Side-chain recognition between a nanobody and a monooxygenase

The target is an antibiotic biosynthesis monooxygenase from Actinomycetes.

Target sequence: MISRVVVTYSIRPETRDEHVRLIEGVFAQLDAEAPSTVDYQVLCRDDGVSFVHVSSHETEDGSNPIPQLAAFQEFQRDIASRLTGPPQSSAATLVAEYLGRG

Starting nanobody, numbered sequentially along the chain: QVQLVETGGGLVQAGGSLRLSCAASGNTLSFAMMGWYRQAPGKQRELVAAITIGGITNYADSVQGRFTISRDNAKNAVYLQMNSLTPEDTAVYFCNAWGLKNPNDFFGTDYWGQGTQVTVSS

Modelled complex:
């Protein structure tokens, strides 16, 4: 069973470069290890500070493997100091999908 | 079974003050971030103020200088002192909390209270 989570939040503008760099580190680790159990996107809205994380995972016990990544632990270590307010997190269900690039 | 319970709402005349309180029950751990949102009829819910476990605060522009957020980490409680209230502050105020003390909880559920009504009369 595939579990999906959407997380939304905003950051203090002066922390944007650090925040993005930490996210890029997570994706560099994902690219190197190439797990087949995870799909993950991070979007920043046009205001430059509002972020949306969309993730999915499929593991035997339903646990999310993304927080186990060393780079993700670096990303979240001081995240509260970058946030303007509490993130909003919710489970999600895939209603429809169209992948036109292949 | 974490529950957030807001108190301190009510009716107040313009220029007056109220103090909102929100306490977590069923949980002995401290949240990484707590805050207050508000929603007026017909409007989107908006952030009012937030505070980290380390005491770093953030305020919406519309309340800067009039509202003060504080927290008591030992009680898992957050407070909002609201001064110089105007009718535009009328809304339901919601307590929100995120991230247990060790925030490997980025994908975890945030918590919301049921809301407390604040009404500011002219």
């Amino acid at each position: 069973m595939i579990s999906r989570v959407v997380v939304t939040y905003s950051i203090r503008p002066e922390t944007r470069d650090e925040h993005v760099r930490l996210i890029e580190g997570v994706f560099a680790q994902l690219d190197a290890e190439a797990p087949s159990t995870v799909d993950y996107q991070v979007l920043c809205r046009d205001d430059g500070v509002s972020f949306v994380h969309v993730s999915s995972h499929e593991t035997e016990d339903g646990s999310n493997p993304i927080p186990q990544l060393a780079a993700f632990q670096e990303f979240q270590r001081d995240i509260a100091s970058r946030l303007t307010g509490p993130p909003q997190s919710s489970a999600a269900t895939l209603v429809a999908e169209y992948l036109g690039r292949g | 079974q974490v529950q957030l319970v807001e108190t301190g709402g009510g009716l107040v005349q313009a220029g007056g003050s109220l103090r909102l309180s929100c306490a977590a029950s069923g949980n002995t751990l401290s949240f990484a971030m707590m805050g207050w949102y508000r929603q007026a009829p017909g409007k989107q819910r908006e952030l009012v103020a937030a505070i980290t476990i380390g005491g770093i605060t953030n305020y919406a522009d519309s309340v800067q200088g009039r509202f003060t957020i504080s927290r008591d980490n030992a009680k898992n409680a957050v407070y909002l002192q609201m001064n110089s209230l105007t009718p535009e502050d009328t809304a339901v105020y919601f307590c929100n909390a995120w991230g247990l003390k060790n925030p490997n909880d980025f994908f975890g559920t945030d918590y919301w209270g049921q809301g407390t009504q604040v009404t500011v009369s002219s």

Every structure and binding outcome described here is a computed prediction, not a measurement.

The first variant, Pro103Ala, alters a nanobody CDR3 residue that only grazes the target's Gln76. Predicted binding is essentially unchanged, and the starting design remains the current lead. Alanine grazes the same residue, and the nanobody's Tyr37 loses a hydrogen bond to target Gln88 at no evident cost.

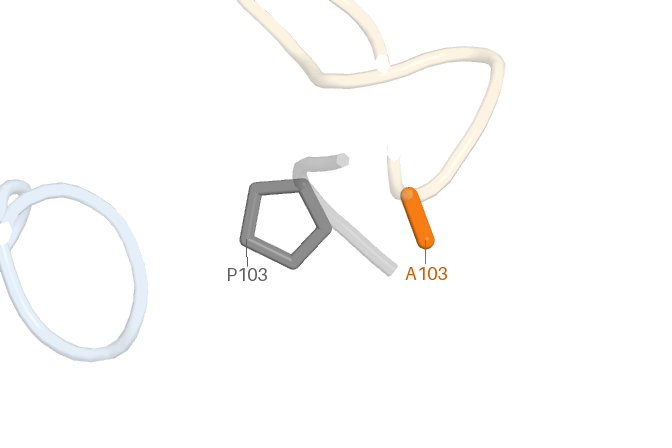
Pro103Ala, with no target residue near enough to draw; close-ups show old side chains in gray, new ones in orange and target residues in blue. These views use one predicted model apiece and draw its polar contacts as dashes; only those that persist from model to model count as bonds in the text.

Phe106Leu replaces a CDR3 ring lying in a largely hydrophobic target pocket of Val7, Tyr9, His53, Phe72, Phe75 and Ile79. The result is a predicted loss. Leucine instead meets the target's Ile66 and Phe72, with a backbone hydrogen bond to Gln76. The smaller side chain probably cannot match the ring's packing.

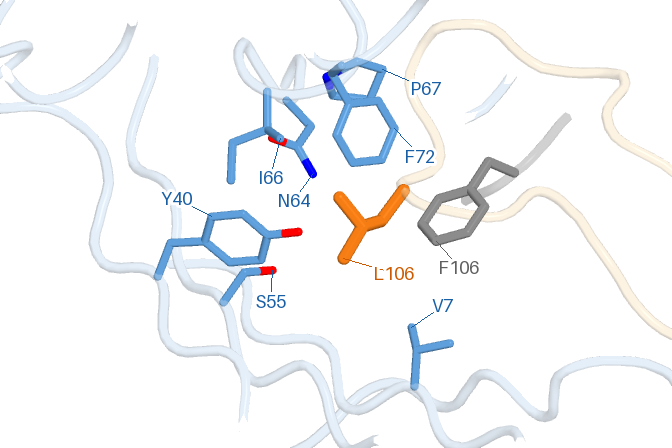
Phe106Leu near target Val7, Ile66, Pro67 and Phe72.

Asn104Ser shortens a CDR3 residue that brushes target Pro67. The model sees little difference. Serine rests against Pro67, but the added contact is apparently too modest to matter.

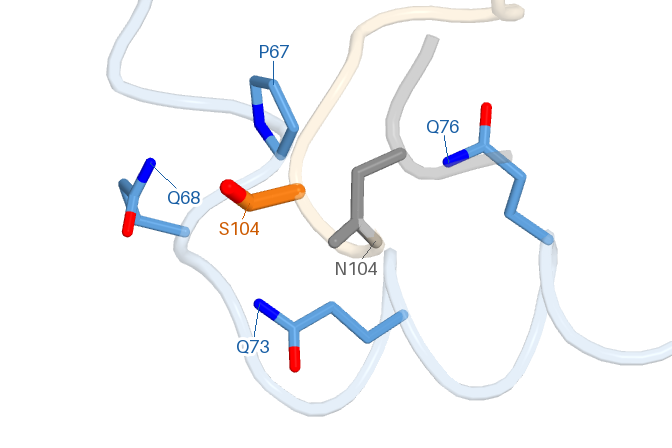
Asn104Ser near target Pro67, Gln68, Gln73 and Gln76.

Gly35Tyr/Phe107Gly changes two loops. In CDR1, Gly35 lies at the edge of target Pro86. In CDR3, Phe107 sits against the target's Val5, Val7, Tyr40, Ile66, Pro67 and Phe72, and its backbone hydrogen-bonds to Ser89. The variant is far less likely to bind, by the model, which finds no reliable placement for it. Lost ring packing, crowding by tyrosine, or both could be responsible.

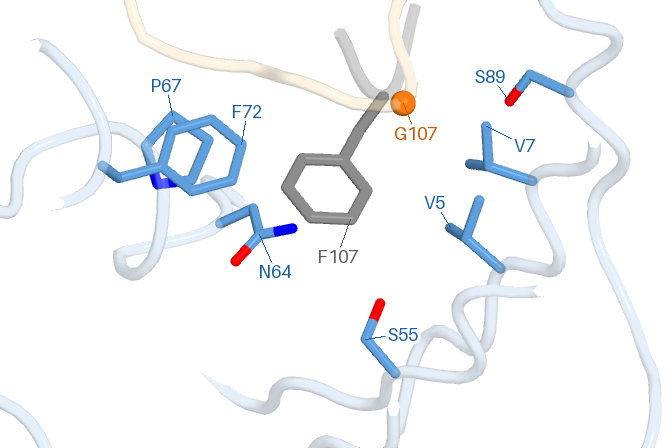
Phe107Gly near target Val5, Val7, Pro67 and Phe72.

Trp98Leu/Phe106Ile makes two CDR3 aromatics aliphatic. Trp98 covers the target's Leu83, Pro86 and Pro87, while Phe106 occupies the pocket by Tyr9. A large predicted loss follows, with no dependable docking arrangement. Both edits shrink the hydrophobic surface, and their effects cannot be separated.

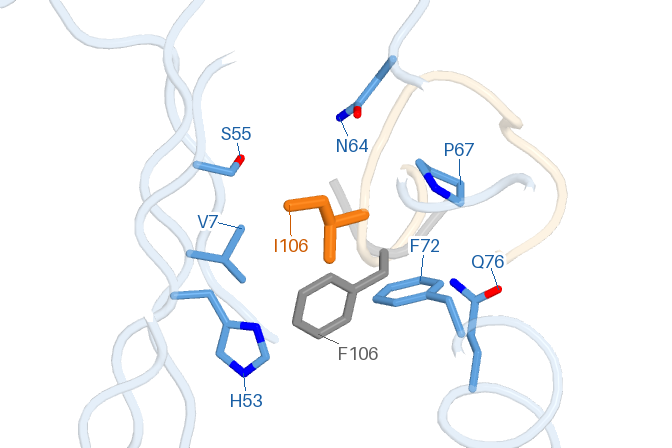
Phe106Ile near target Val7, His53 and Phe72.

Phe107Thr removes just the ring that meets target Val5, Val7 and Phe72. Predicted binding falls sharply, and the complex cannot be modelled with confidence. This single edit suggests that Phe107 is an anchor for which a small, partly polar side chain is no substitute.

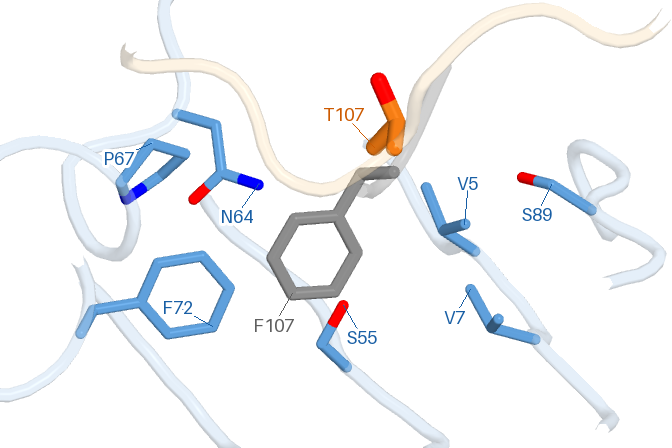
Phe107Thr near target Val5, Val7, Pro67 and Phe72.

Met34Phe enlarges a CDR1 residue that has no consistent contact with the target. The prediction stays level. The new ring only skims target Pro86, so its bulk seems to add little to the interface.

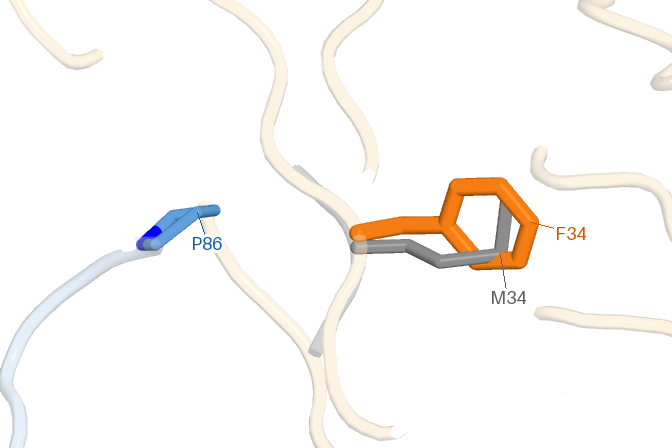
Met34Phe beside target Pro86.

Phe106Asp puts a carboxylate in place of the ring contacting target Tyr9, Phe75 and Ile79. By the model, this variant is less likely to bind. Aspartate leaves the pocket, hydrogen-bonding to the target's Asn64 and touching Pro67. Burying a charge is costly, and the new bond probably does not repay the lost packing.

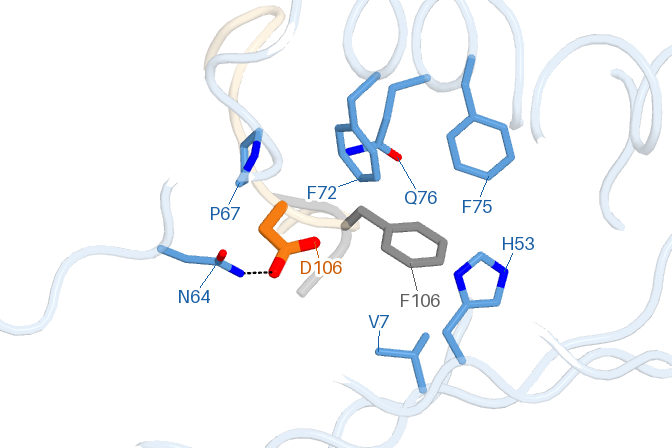
Phe106Asp near target Asn64, Pro67 and Phe72.

Phe107Val/Gly108Asn alters the ring against target Val5 and Phe72 along with the adjoining glycine, whose backbone bonds to target Ser89. The predicted loss is large, and no trustworthy pose emerges. Valine may be too small, though asparagine could also restrict the loop's backbone.

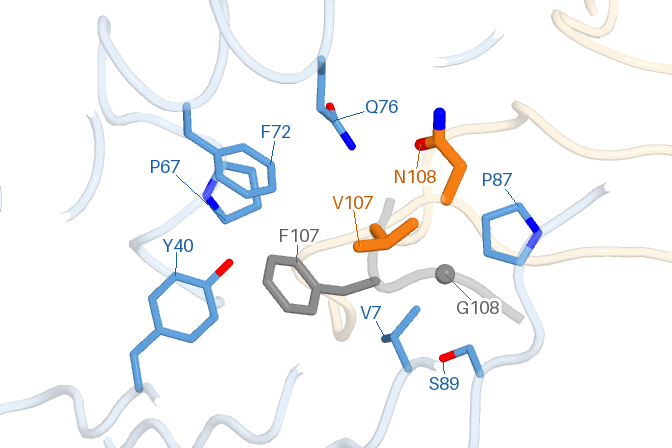
Phe107Val/Gly108Asn near target Val7, Phe72 and Ser89.

Phe107Gln substitutes a flexible amide for the ring beside target Val5, Ile66 and Pro67. Binding is predicted to be far less likely, with the nanobody's position left uncertain. Every replacement of Phe107 has fared this way, which suggests a need for a large, flat hydrophobe.

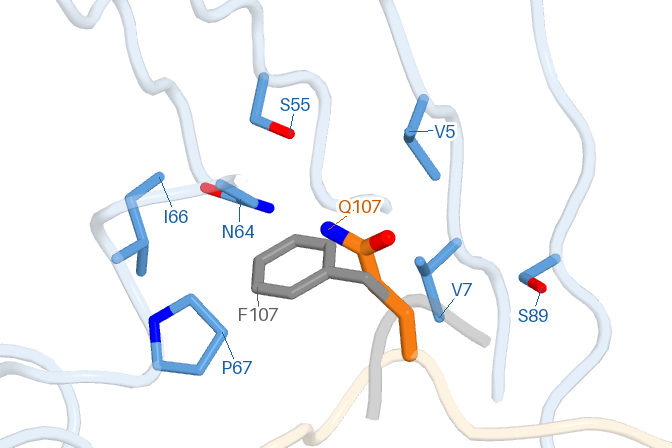
Phe107Gln near target Val5, Val7, Ile66 and Pro67.

Phe106Tyr adds a hydroxyl to the ring that contacts the target's Val7, Tyr9, His53, Phe72, Phe75 and Ile79. It brings a large predicted gain and becomes the current lead. Tyr106 lies against target Val5, Val7, Ile66, Pro67 and Phe72, much of the site Phe107 originally held, and hydrogen-bonds to Ser55. The loop thus appears to shift. Unlike leucine or aspartate, tyrosine offers both aromatic packing and a polar tip, which probably explains its advantage. The bond from nanobody Tyr37 to target Gln88 is lost.

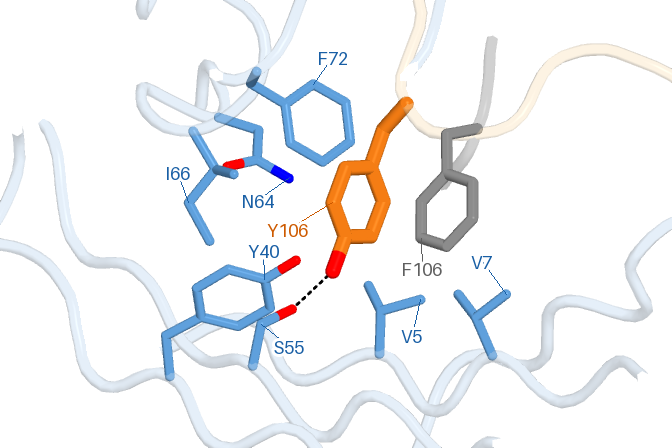
Phe106Tyr near target Val5, Val7, Ser55, Ile66 and Phe72.

Met33Leu, made on this Tyr106 background, changes a CDR1 residue spanning the target's Ala80, Leu83, Gly85 and Pro86. The model predicts a loss. Leucine keeps the other contacts but misses Ala80, so methionine's longer, more pliable chain may fit this surface better.

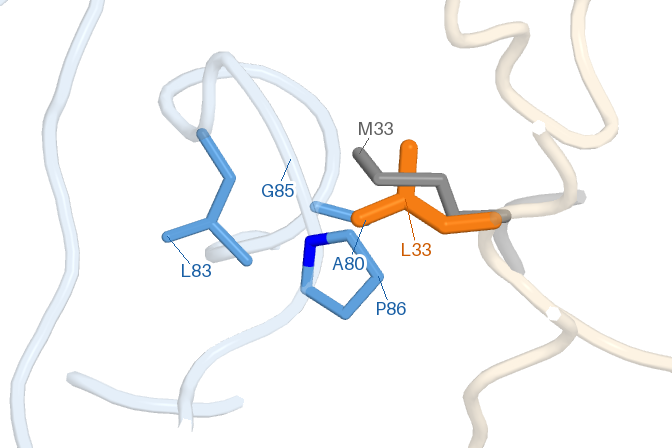
Met33Leu near target Ala80, Leu83, Gly85 and Pro86.

Asn96Thr/Trp98Ile edits a CDR3 asparagine that grazes target Pro86 and the tryptophan covering Leu83, Pro86 and Pro87. Together they cause a large predicted loss. Threonine still grazes Pro86, while isoleucine keeps the prolines but not Leu83. The nanobody's framework gains contacts at target Gly85 and Pro86, but its Asn104 and Phe107 lose some of theirs. Removing the broad indole is a plausible cause, although it is never tested alone.

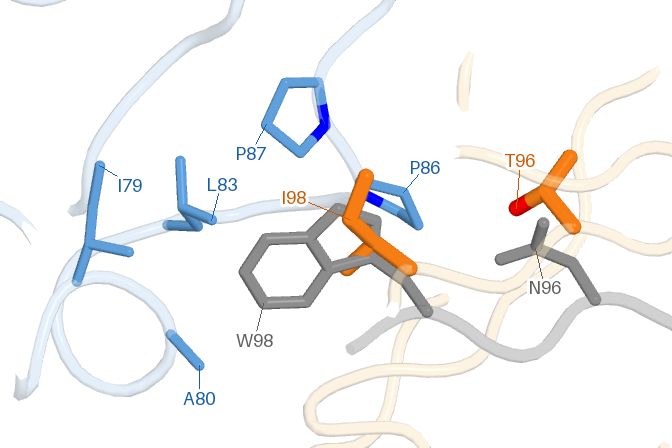
Asn96Thr/Trp98Ile near target Leu83, Pro86 and Pro87.

Tyr106Phe/Gly108Ser removes the hydroxyl bonded to target Ser55 and enlarges a glycine that now barely reaches target Gln76. This variant is much less likely to bind, by the model. Phe106 returns to the Tyr9 pocket, Ser108 forms a backbone bond to target Ser89, and the nanobody's Leu100 and Pro103 release Gln76. The loop seems to resume its starting arrangement. Losing tyrosine could explain the drop, leaving serine's share unknown.

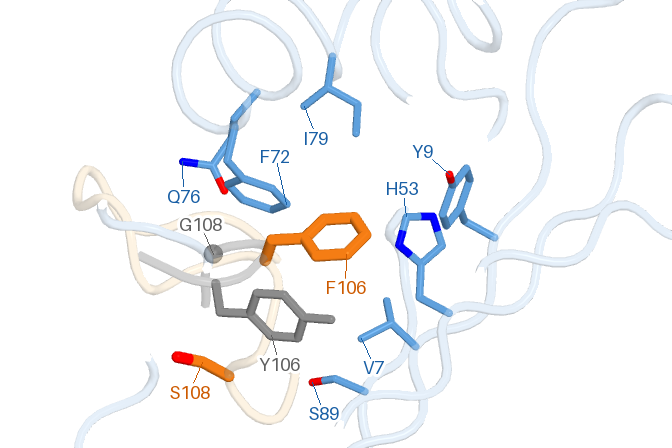
Tyr106Phe/Gly108Ser near target Tyr9, His53, Phe72 and Ser89.

Leu100Ile moves the branch point of a CDR3 side chain resting on target Gln76. There is no appreciable predicted change. Isoleucine keeps that contact, so either shape seems to serve, even though nanobody Asn104 loses its hydrogen bond to target Gln68.

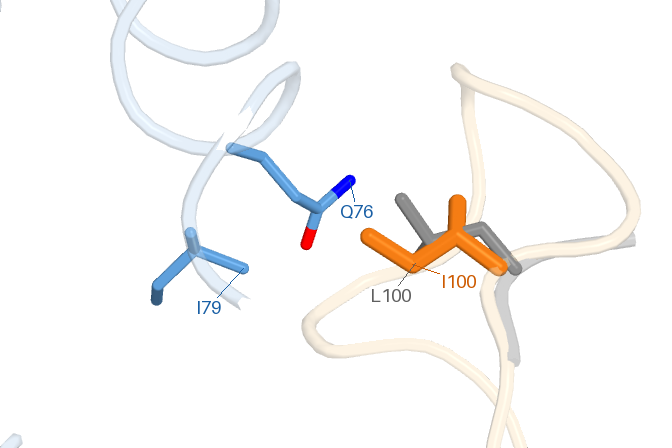
Leu100Ile near target Gln76 and Ile79.

Thr28Ser trims a methyl group from a CDR1 residue with no regular target contact. The variant ties roughly with the current lead in the prediction. Serine also stays clear of the target, which probably accounts for the indifference.

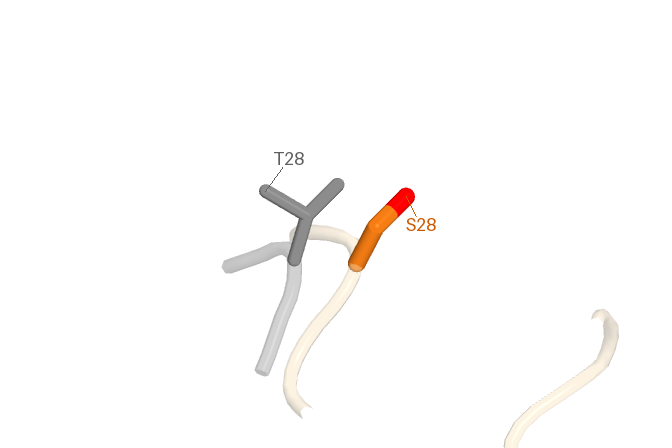
Thr28Ser, with no target residue near enough to draw.

Lys101Arg/Asp105Glu preserves both charges in CDR3. Lys101 has no lasting target contact, and Asp105 bonds to target Gln76 through its backbone. The pair yields a predicted gain and is carried forward with Tyr106 as the current lead. Arg101 still makes no steady contact, and Glu105 keeps the backbone bond. Nearby, nanobody Asn104 trades its hydrogen bond to target Gln68 for one to Gln73 and leaves Pro67, while Pro103 loses its bond to Gln76. These contacts do not clearly explain the gain, and neither edit can be credited alone.

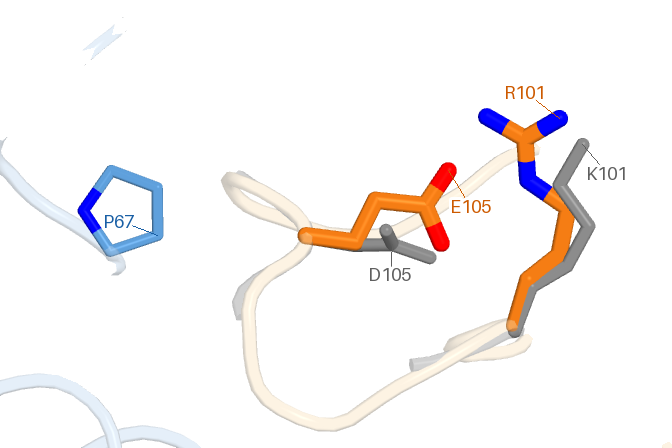
Lys101Arg/Asp105Glu with target Pro67.

Ala32Val/Asn58Leu changes a CDR1 alanine at the fringe of target Ala80 and a CDR2 asparagine that rests on target Thr84 and hydrogen-bonds to its backbone. The model predicts a large loss. Valine remains marginal, and leucine touches Thr84 but cannot form the bond. That missing bond is a likely cause, though valine may contribute.

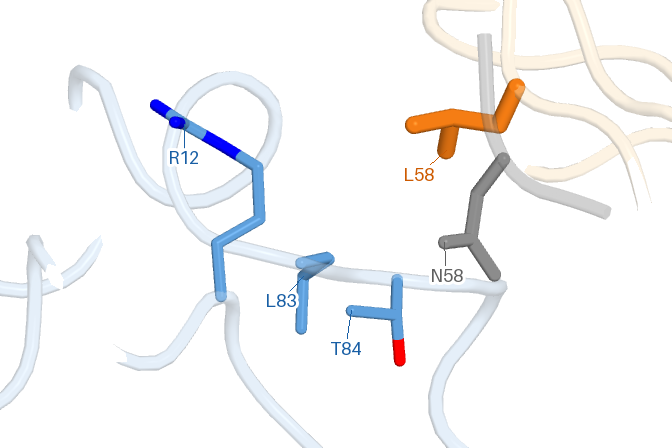
Asn58Leu near target Arg12, Leu83 and Thr84.

The best design overall is Lys101Arg/Asp105Glu/Phe106Tyr, which has a confidently modelled interface and is predicted to be far more likely to bind than the starting nanobody.

Its sequence: QVQLVETGGGLVQAGGSLRLSCAASGNTLSFAMMGWYRQAPGKQRELVAAITIGGITNYADSVQGRFTISRDNAKNAVYLQMNSLTPEDTAVYFCNAWGLRNPNEYFGTDYWGQGTQVTVSS

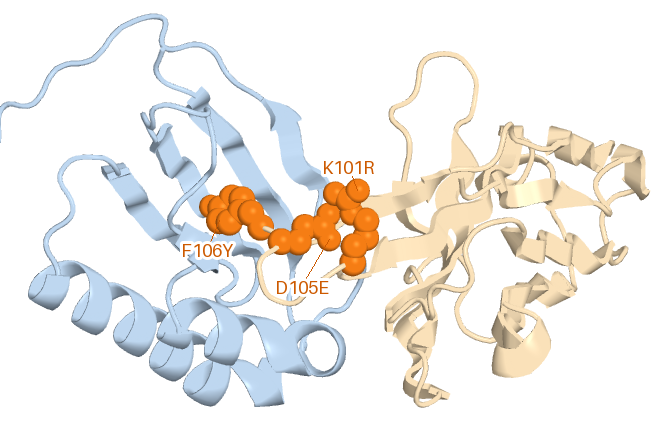
The final complex, with the target in pale blue, the nanobody in pale orange and side chains that differ from the start as orange spheres.

For this target, the predictions favor adjacent aromatic rings in CDR3, set between the target's strands and helices. Tyrosine at nanobody position 106 packs by target Val5, Ile66 and Pro67 and bonds to Ser55. Phenylalanine at 107, in the best design, fills the pocket of Val7, Tyr9, His53, Phe72, Phe75 and Ile79 that Phe106 first occupied. Smaller replacements at either position, whether aliphatic, polar or charged, are disfavored.

Along the target's stretch from Leu83 to Pro87, the predictions favor the nanobody's flexible Met33 and, on evidence from paired edits only, the broad Trp98 and the hydrogen-bonding Asn58. Branched aliphatic substitutes there are best avoided. Arg101 and Glu105 are favored as a pair, while nanobody positions 28, 34, 100, 103 and 104 tolerate the edits tried without predicted benefit.